Minibinder design against a Pseudoalteromonas GNAT family acetyltransferase

Target sequence: MNVERLEQIAIPLANKFYQAHNVRGRANKQDEVWVVKNPSIIAACRIQNRVDALFLSTLYVDEKWRGKGIAKQIILAALSQHTQPVFTFAYAHLEAFYQAIHFRCVDTLPEELAYMFKAYRQQGRDIIAMKYQA

Starting binder: QQQDDDDDDDDYDEIEYLRAELERVEQMIAAAAEGGDDEARYAELRSLLQDLRDYLQDMETFRDFAAEHQ

This is the structural model for those sequences.
């Protein structure tokens, strides 16, 4: 099992994984993309740079690999590369998971993230804004 | 609209993005073959190229199927 950041030319492999699992989000060439391989991709997430804010999104673990700490492992690897705050929009039922890896709920977001959060809430997503500070 | 994630543009953008990345990988393979010494890197680039070609074919098949259902 190998946790790694994809080089830019390999980012579309994460999108292939997302497509195969009907995940809607897609990484682009500016994203920081992390994967777990065993031996092919079994988990992925991305960190986006959103105008002075880092945003963790599009986290997915293959169903047959869930419950093994893989989501925590990939997130901690990605977070270890940054000293800036990293934000995420967690589904409400995952709040305790993100709190266990030291995200905390926040009421205030950088402007672009605040706009995105409002848009996602208007779509009916049951999400909360959370922040990781190293 | 200001949020790209909420729009149908994702499918169009992804195929064009994938085609561009395929061209970049092909260029990198040609350069690696000429430059010579890293057989592991060359093999890695060849494997990546094949995976991206497979994915592009899948994406184009989905697009053609969606067009047929209009």
């Amino acid at each position: 099992m190998n946790v790694e950041r994809l080089e830019q030319i390999a980012i579309p492999l994460a999108n292939k994984f997302y497509q195969a699992h009907n995940v809607r989000g897609r990484a682009n060439k500016q994203d920081e993309v992390w994967v777990v391989k065993n031996p092919s991709i079994i988990a992925a997430c991305r960190i986006q740079n959103r105008v002075d804010a880092l945003f963790l999104s599009t986290l997915y673990v293959d169903e047959k690999w869930r419950g093994k700490g893989i989501a925590k492992q990939i997130i901690l690897a990605a977070l270890s590369q940054h000293t800036q705050p990293v934000f995420t929009f967690a589904y409400a039922h995952l709040e305790a998971f993100y709190q266990a890896i030291h995200f905390r709920c926040v009421d205030t977001l950088p402007e672009e993230l605040a706009y995105m959060f409002k848009a996602y809430r208007q779509q009916g997503r049951d999400i909360i804004a959370m922040k990781y500070q190293a | 609209q200001q949020q790209d994630d909420d729009d149908d543009d994702d499918d169009y953008d992804e195929i064009e993005y994938l085609r561009a990345e395929l061209e970049r990988v092909e260029q990198m393979i040609a350069a690696a073959a000429e430059g010579g010494d890293d057989e592991a890197r060359y093999a890695e680039l060849r494997s990546l190229l094949q995976d991206l070609r497979d994915y592009l074919q899948d994406m184009e098949t989905f697009r053609d199927f969606a067009a047929e259902h209009q």

All structures here are predicted, and each outcome is computed from those structures rather than measured.

1. E21→Q, L45→F and L52→I together underperform the parent (the best design so far, here the starting binder) by a wide margin in silico. In the parent, E21 on helix 1 lies against target P12. On helix 2, L52 covers target P12 and L13, and L45 grazes target I9. The variant cannot be placed reliably, and no single replacement can be blamed.

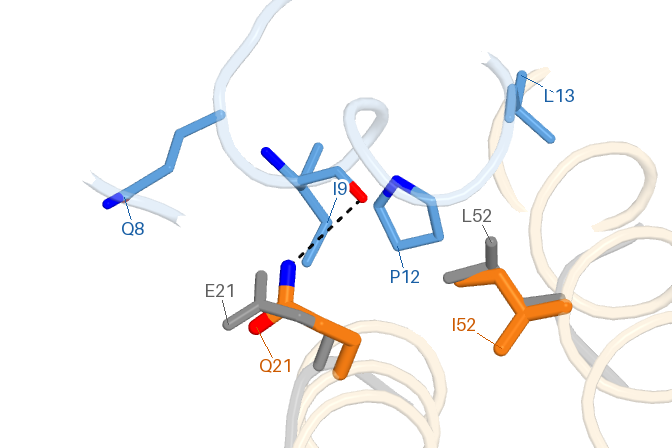
E21→Q and L52→I near target Q8, I9, P12 and L13, with old side chains gray, new ones orange and target residues blue. These views use one predicted model apiece and draw its polar contacts as dashes; the discussion ignores those that don't recur across predictions.

2. With E14→V, L45→V and Y55→F, the variant badly underperforms in silico. Valine cannot keep E14's salt bridge to target R26, and phenylalanine lacks the hydroxyl with which Y55 bonds to the backbone of target N15. Either loss, or the smaller side chain at 45, could matter, but no dependable pose emerges to tell them apart.

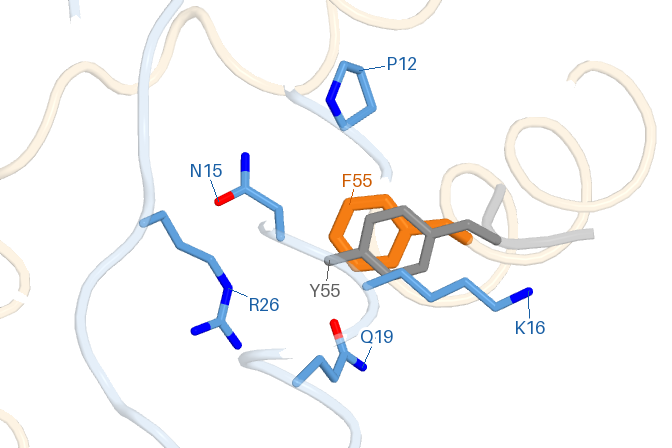
Y55→F with target P12, N15, K16, Q19 and R26.

3. V25→M alone sharply underperforms in silico. V25 on helix 1 rests on target I9, whereas the variant finds no convincing position. Methionine is also hydrophobic but longer, which suggests that there is little spare room here.

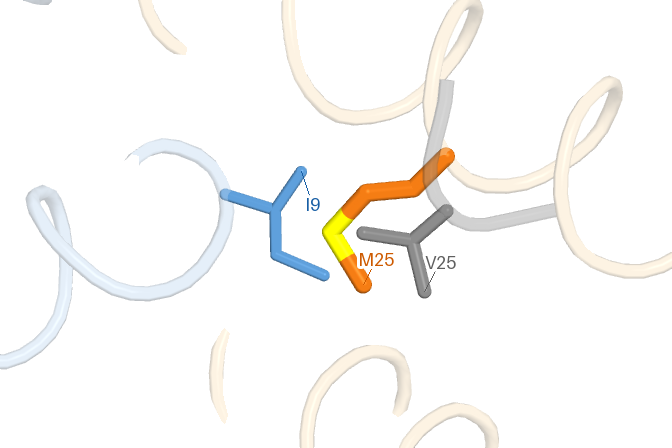
V25→M beside target I9.

4. The combination Q3→H, E21→D and R41→L falls far short of the parent in silico. Q3, in the N-terminal loop, has no lasting contact to lose. Aspartate shortens the side chain facing target P12, and leucine removes helix 2's salt bridge to target E7. The pose is uncertain and the effects cannot be separated.

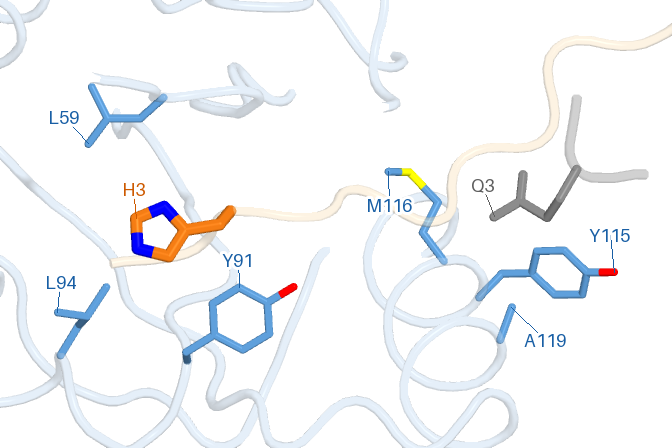
Q3→H overlaid on the parent's pose, near target L59, Y91, Y115 and M116.

5. D6→Q, E21→P and L48→F underperform heavily in silico, yielding no reliable complex. D6 only brushes target R24 and Y120, so the other sites are likelier causes. Proline may disrupt helix 1, and phenylalanine may crowd the spot where L48 meets target I9, A10 and L13.

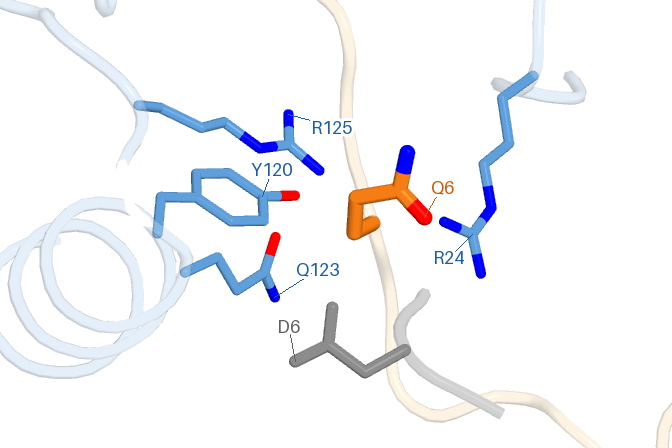
D6→Q overlaid on the parent's pose, near target R24, Y120, Q123 and R125.

6. Y17→F outperforms the parent in silico. The helix 1 ring gives up its hydrogen bond to the backbone of target K29, but keeps its packing against target P12, N28 and K29 and adds I11. Binder E21 gains a hydrogen bond to target Q8 and packing on Q8 and I9, while binder R24 and M59 lose their contacts with target Q8 and Q19, respectively. A fully nonpolar ring apparently settles better here, and this variant becomes the parent.

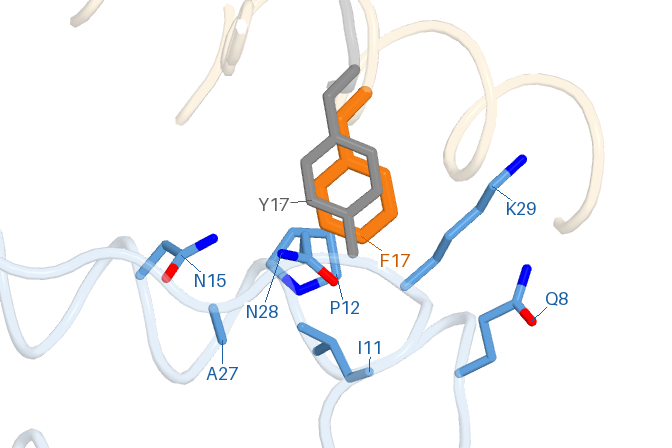
Y17→F among target I11, P12, N28 and K29.

7. Together, D5→N, L18→S and Y55→K greatly underperform in silico, and the binder's placement becomes uncertain. Asparagine cannot form D5's salt bridge to target R46, and serine removes most of the hydrocarbon that L18 lays on target P12. Lysine puts a positive charge where a ring packed against target K16. Any of these could contribute.

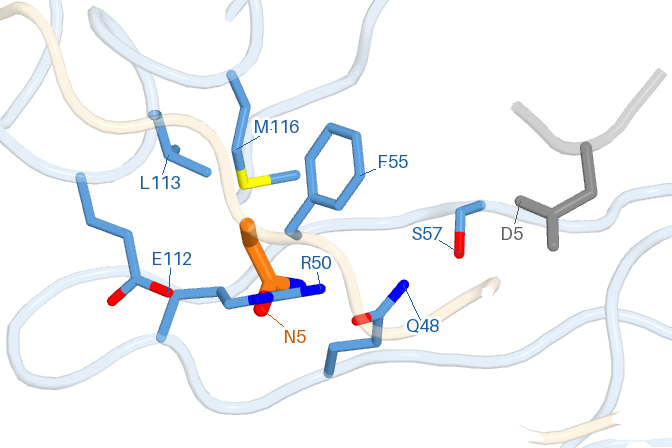
D5→N overlaid on the parent's pose, near target Q48, R50, F55 and S57.

8. D5→S performs on a par with the parent in silico and is not kept. The loop aspartate pairs with target R46 and hydrogen-bonds to target T58, whereas serine merely skims target Y120. Those polar contacts seem dispensable, which points toward L18→S or Y55→K in the previous variant.

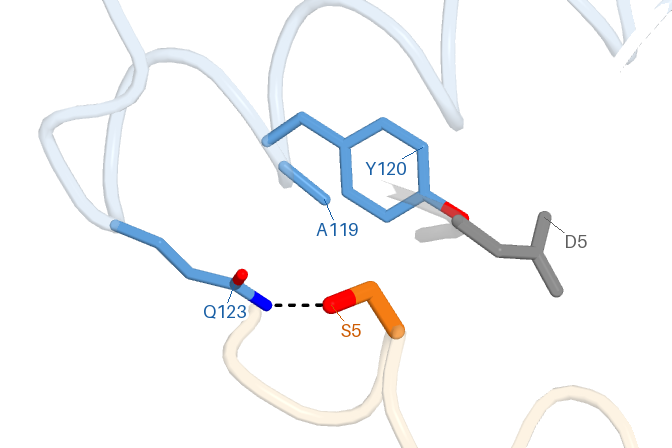
D5→S near target A119, Y120 and Q123, with the parent overlaid on the variant's pose.

9. On its own, L48→Y underperforms by a large margin in silico. Leucine fits against target I9, A10 and L13, while tyrosine gives no trustworthy pose. As with the phenylalanine in variant 5, an aromatic ring is probably too bulky for this site.

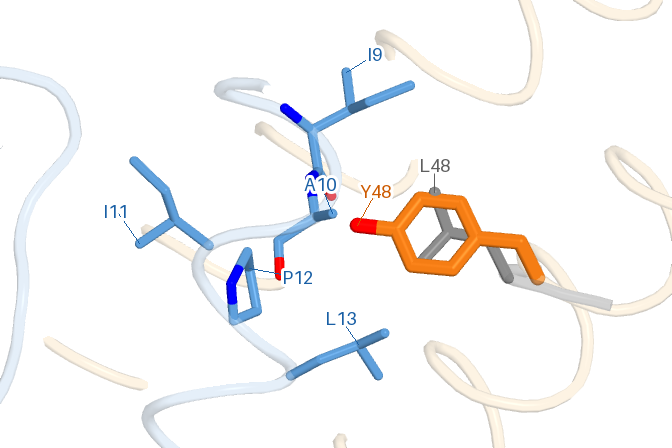
L48→Y overlaid on the parent's pose, facing target I9, A10 and L13.

10. Q2→Y roughly matches the parent in silico and is set aside. Glutamine touches target Y60 and hydrogen-bonds to target R66; tyrosine trades that bond for packing on target L59. The changes may cancel, or this end of the binder may contribute little.

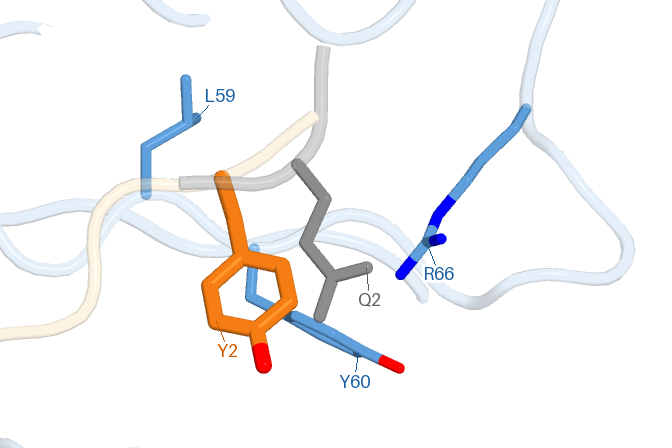
Q2→Y beside target L59, Y60 and R66.

11. The variant carrying D4→T, D5→E and L45→V strongly underperforms in silico, with no credible pose. D4 makes only a glancing contact with target Y91, and D5 has already proved replaceable. Suspicion falls on L45→V, since valine favors helices less than leucine does, but that replacement is never tested alone.

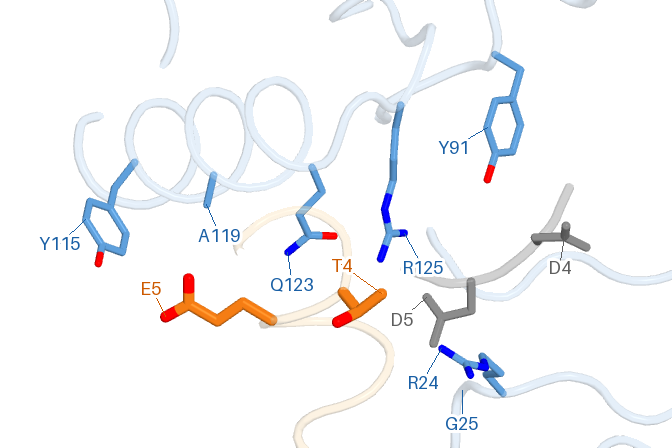
D4→T and D5→E overlaid on the parent's pose, near target R24, Y91, Y115 and R125.

12. M28→S leads to a large drop in silico. Methionine on helix 1 packs against target I9, and the short, polar serine makes no consistent contact. Binder E21 also loses its interactions with target Q8 and I9, and binder R24 comes close to the like-charged target K29. M28 appears to steady this part of the interface by covering I9.

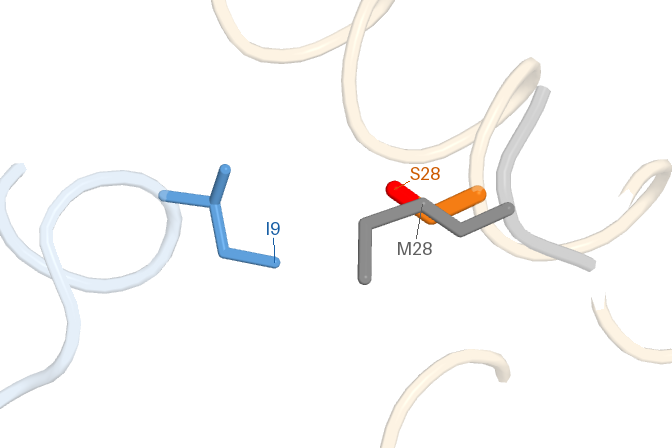
M28→S beside target I9.

13. D4→N makes essentially no difference in silico, so the parent stays. The faint contact with target Y91 disappears and nothing steady replaces it. The charge at this loop position seems unimportant.

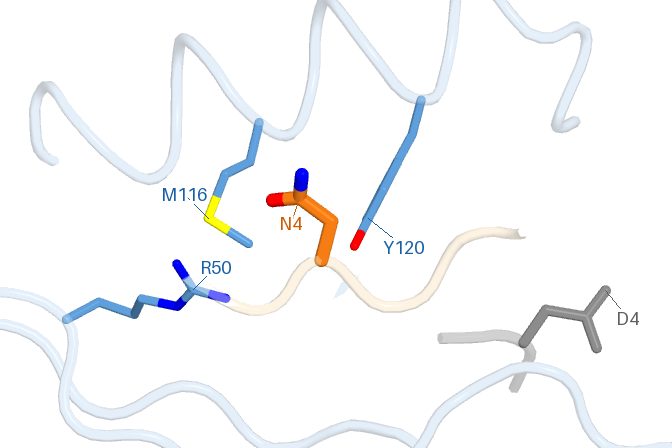
D4→N near target R50, M116 and Y120, with the parent overlaid on the variant's pose.

14. D4→L also comes out level with the parent in silico and is not retained. Leucine packs against target Y91, which aspartate hardly reaches, and binder D5 gains a backbone hydrogen bond with target Y120. Extra contacts in this loop bring no evident benefit.

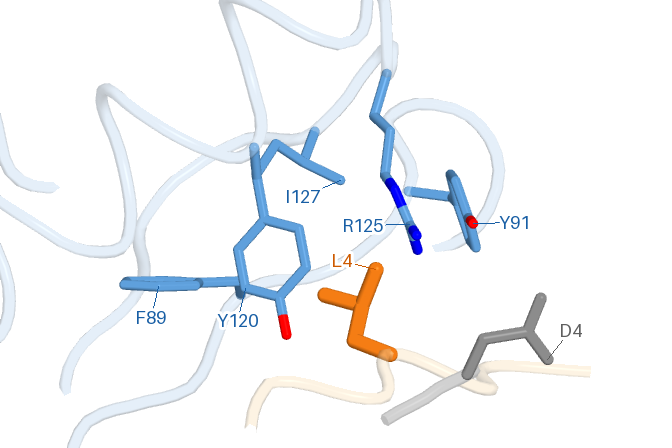
D4→L near target F89, Y91 and Y120, with the parent overlaid on the variant's pose.

15. F17→I severely underperforms in silico. Phenylalanine spans target I11, P12, N28 and K29, but isoleucine holds none of them steadily. The binder shifts, separating its E21 from target Q8 and its L52 from target L13. Hydrophobicity alone seems insufficient here without the reach and flat face of a ring.

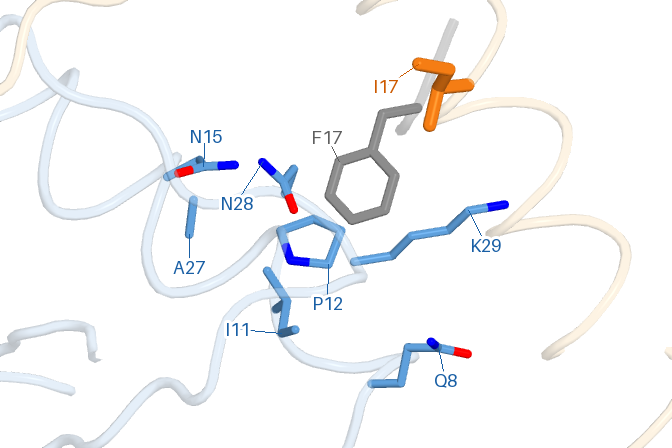
F17→I among target I11, P12, N28 and K29.

16. Combining Y12→A, R41→K and D54→E underperforms by a long way in silico. Alanine removes a helix 1 ring that packs on target R26 and N28 and hydrogen-bonds to the backbone of target A27. The other replacements preserve charge but alter reach, at the salt bridge to target E7 and at a marginal contact with target K16. With no reliable pose, the cause remains open.

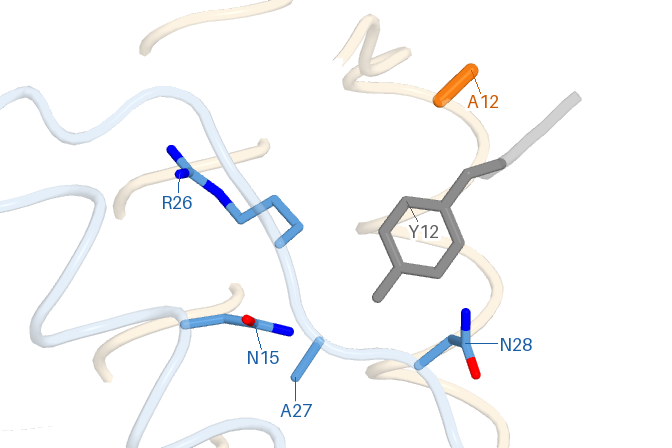
Y12→A overlaid on the parent's pose, near target N15, R26, A27 and N28.

17. In silico, E21→M, L48→I and D51→G together outperform the parent, and all three are carried forward. Methionine keeps glutamate's packing on target Q8, I9 and P12 without bringing a charge to this largely nonpolar patch. The hydrogen bond to target Q8 passes from position 21 to binder R24. Isoleucine preserves the contacts with target I9, A10 and L13, while glycine only grazes target L13, where aspartate packed, and K16. Less charge beside hydrophobic residues may explain the gain, but no replacement can be credited individually.

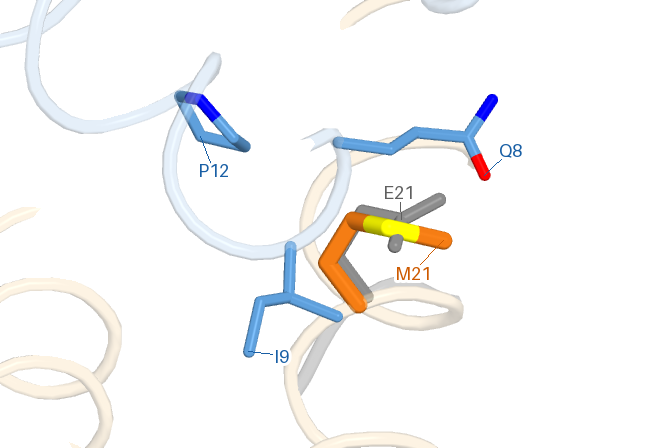
E21→M against target Q8, I9 and P12.

18. R24→K ties with the parent in silico and is not adopted. Lysine still packs on target I9 but loses arginine's hydrogen bond to target Q8, while binder Y12 picks up contact with target N28. That hydrogen bond looks optional.

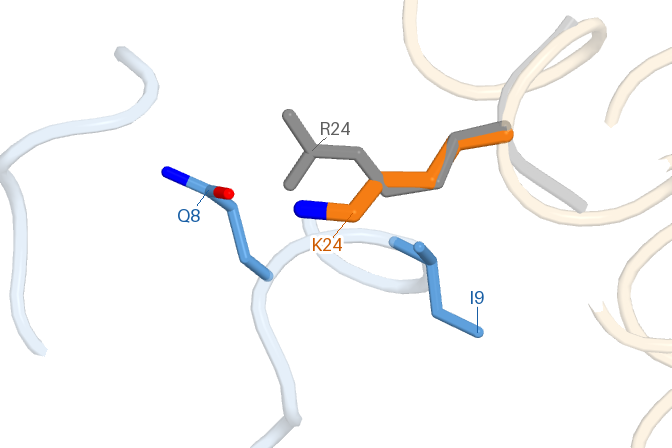
R24→K beside target Q8 and I9.

The best design overall is variant 17, which carries Y17→F, E21→M, L48→I and D51→G. It far outperforms the starting binder in silico, and its interface is predicted with confidence.

Final binder: QQQDDDDDDDDYDEIEFLRAMLERVEQMIAAAAEGGDDEARYAELRSILQGLRDYLQDMETFRDFAAEHQ

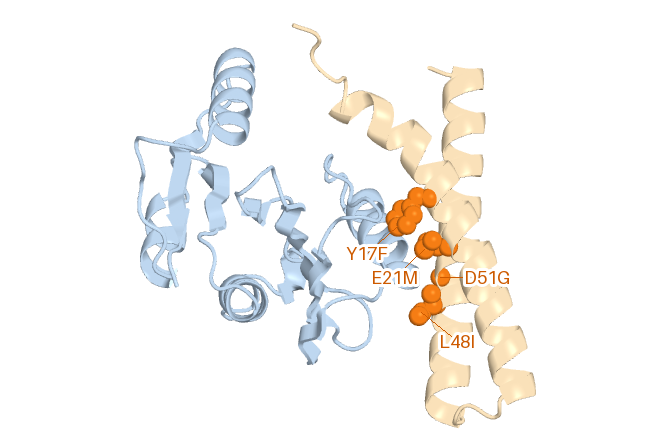
The whole final complex, with the target pale blue, the binder pale orange and side chains that differ from the start as orange spheres.

The predictions favor two binder helices that closely cover the target's hydrophobic stretch from I9 to L13. Single replacements give the clearest guidance. Binder position 17 wants an aromatic ring against target I11, P12, N28 and K29, with phenylalanine preferred to tyrosine. Around target I9, the models favor compact valine at 25, long nonpolar methionine at 28, and an aliphatic leucine or isoleucine at 48. Binder L18, M21 and L52 complete the cover over target P12, although they are changed only in combinations.

At the edges, the final model has binder Y55 against target N15, K16 and Q19, and salt bridges from binder D7, E14 and R41 to target R24, R26 and E7, respectively. Their individual worth is untested. Single replacements at binder positions 2, 4 and 5, and lysine at 24, leave the prediction about where it was.

The predictions argue against extra bulk at 25 or 48, a small polar residue at 28, and loss of the ring at 17. Proline within helix 1 and replacements at 45 also call for caution, though both appear only alongside other changes.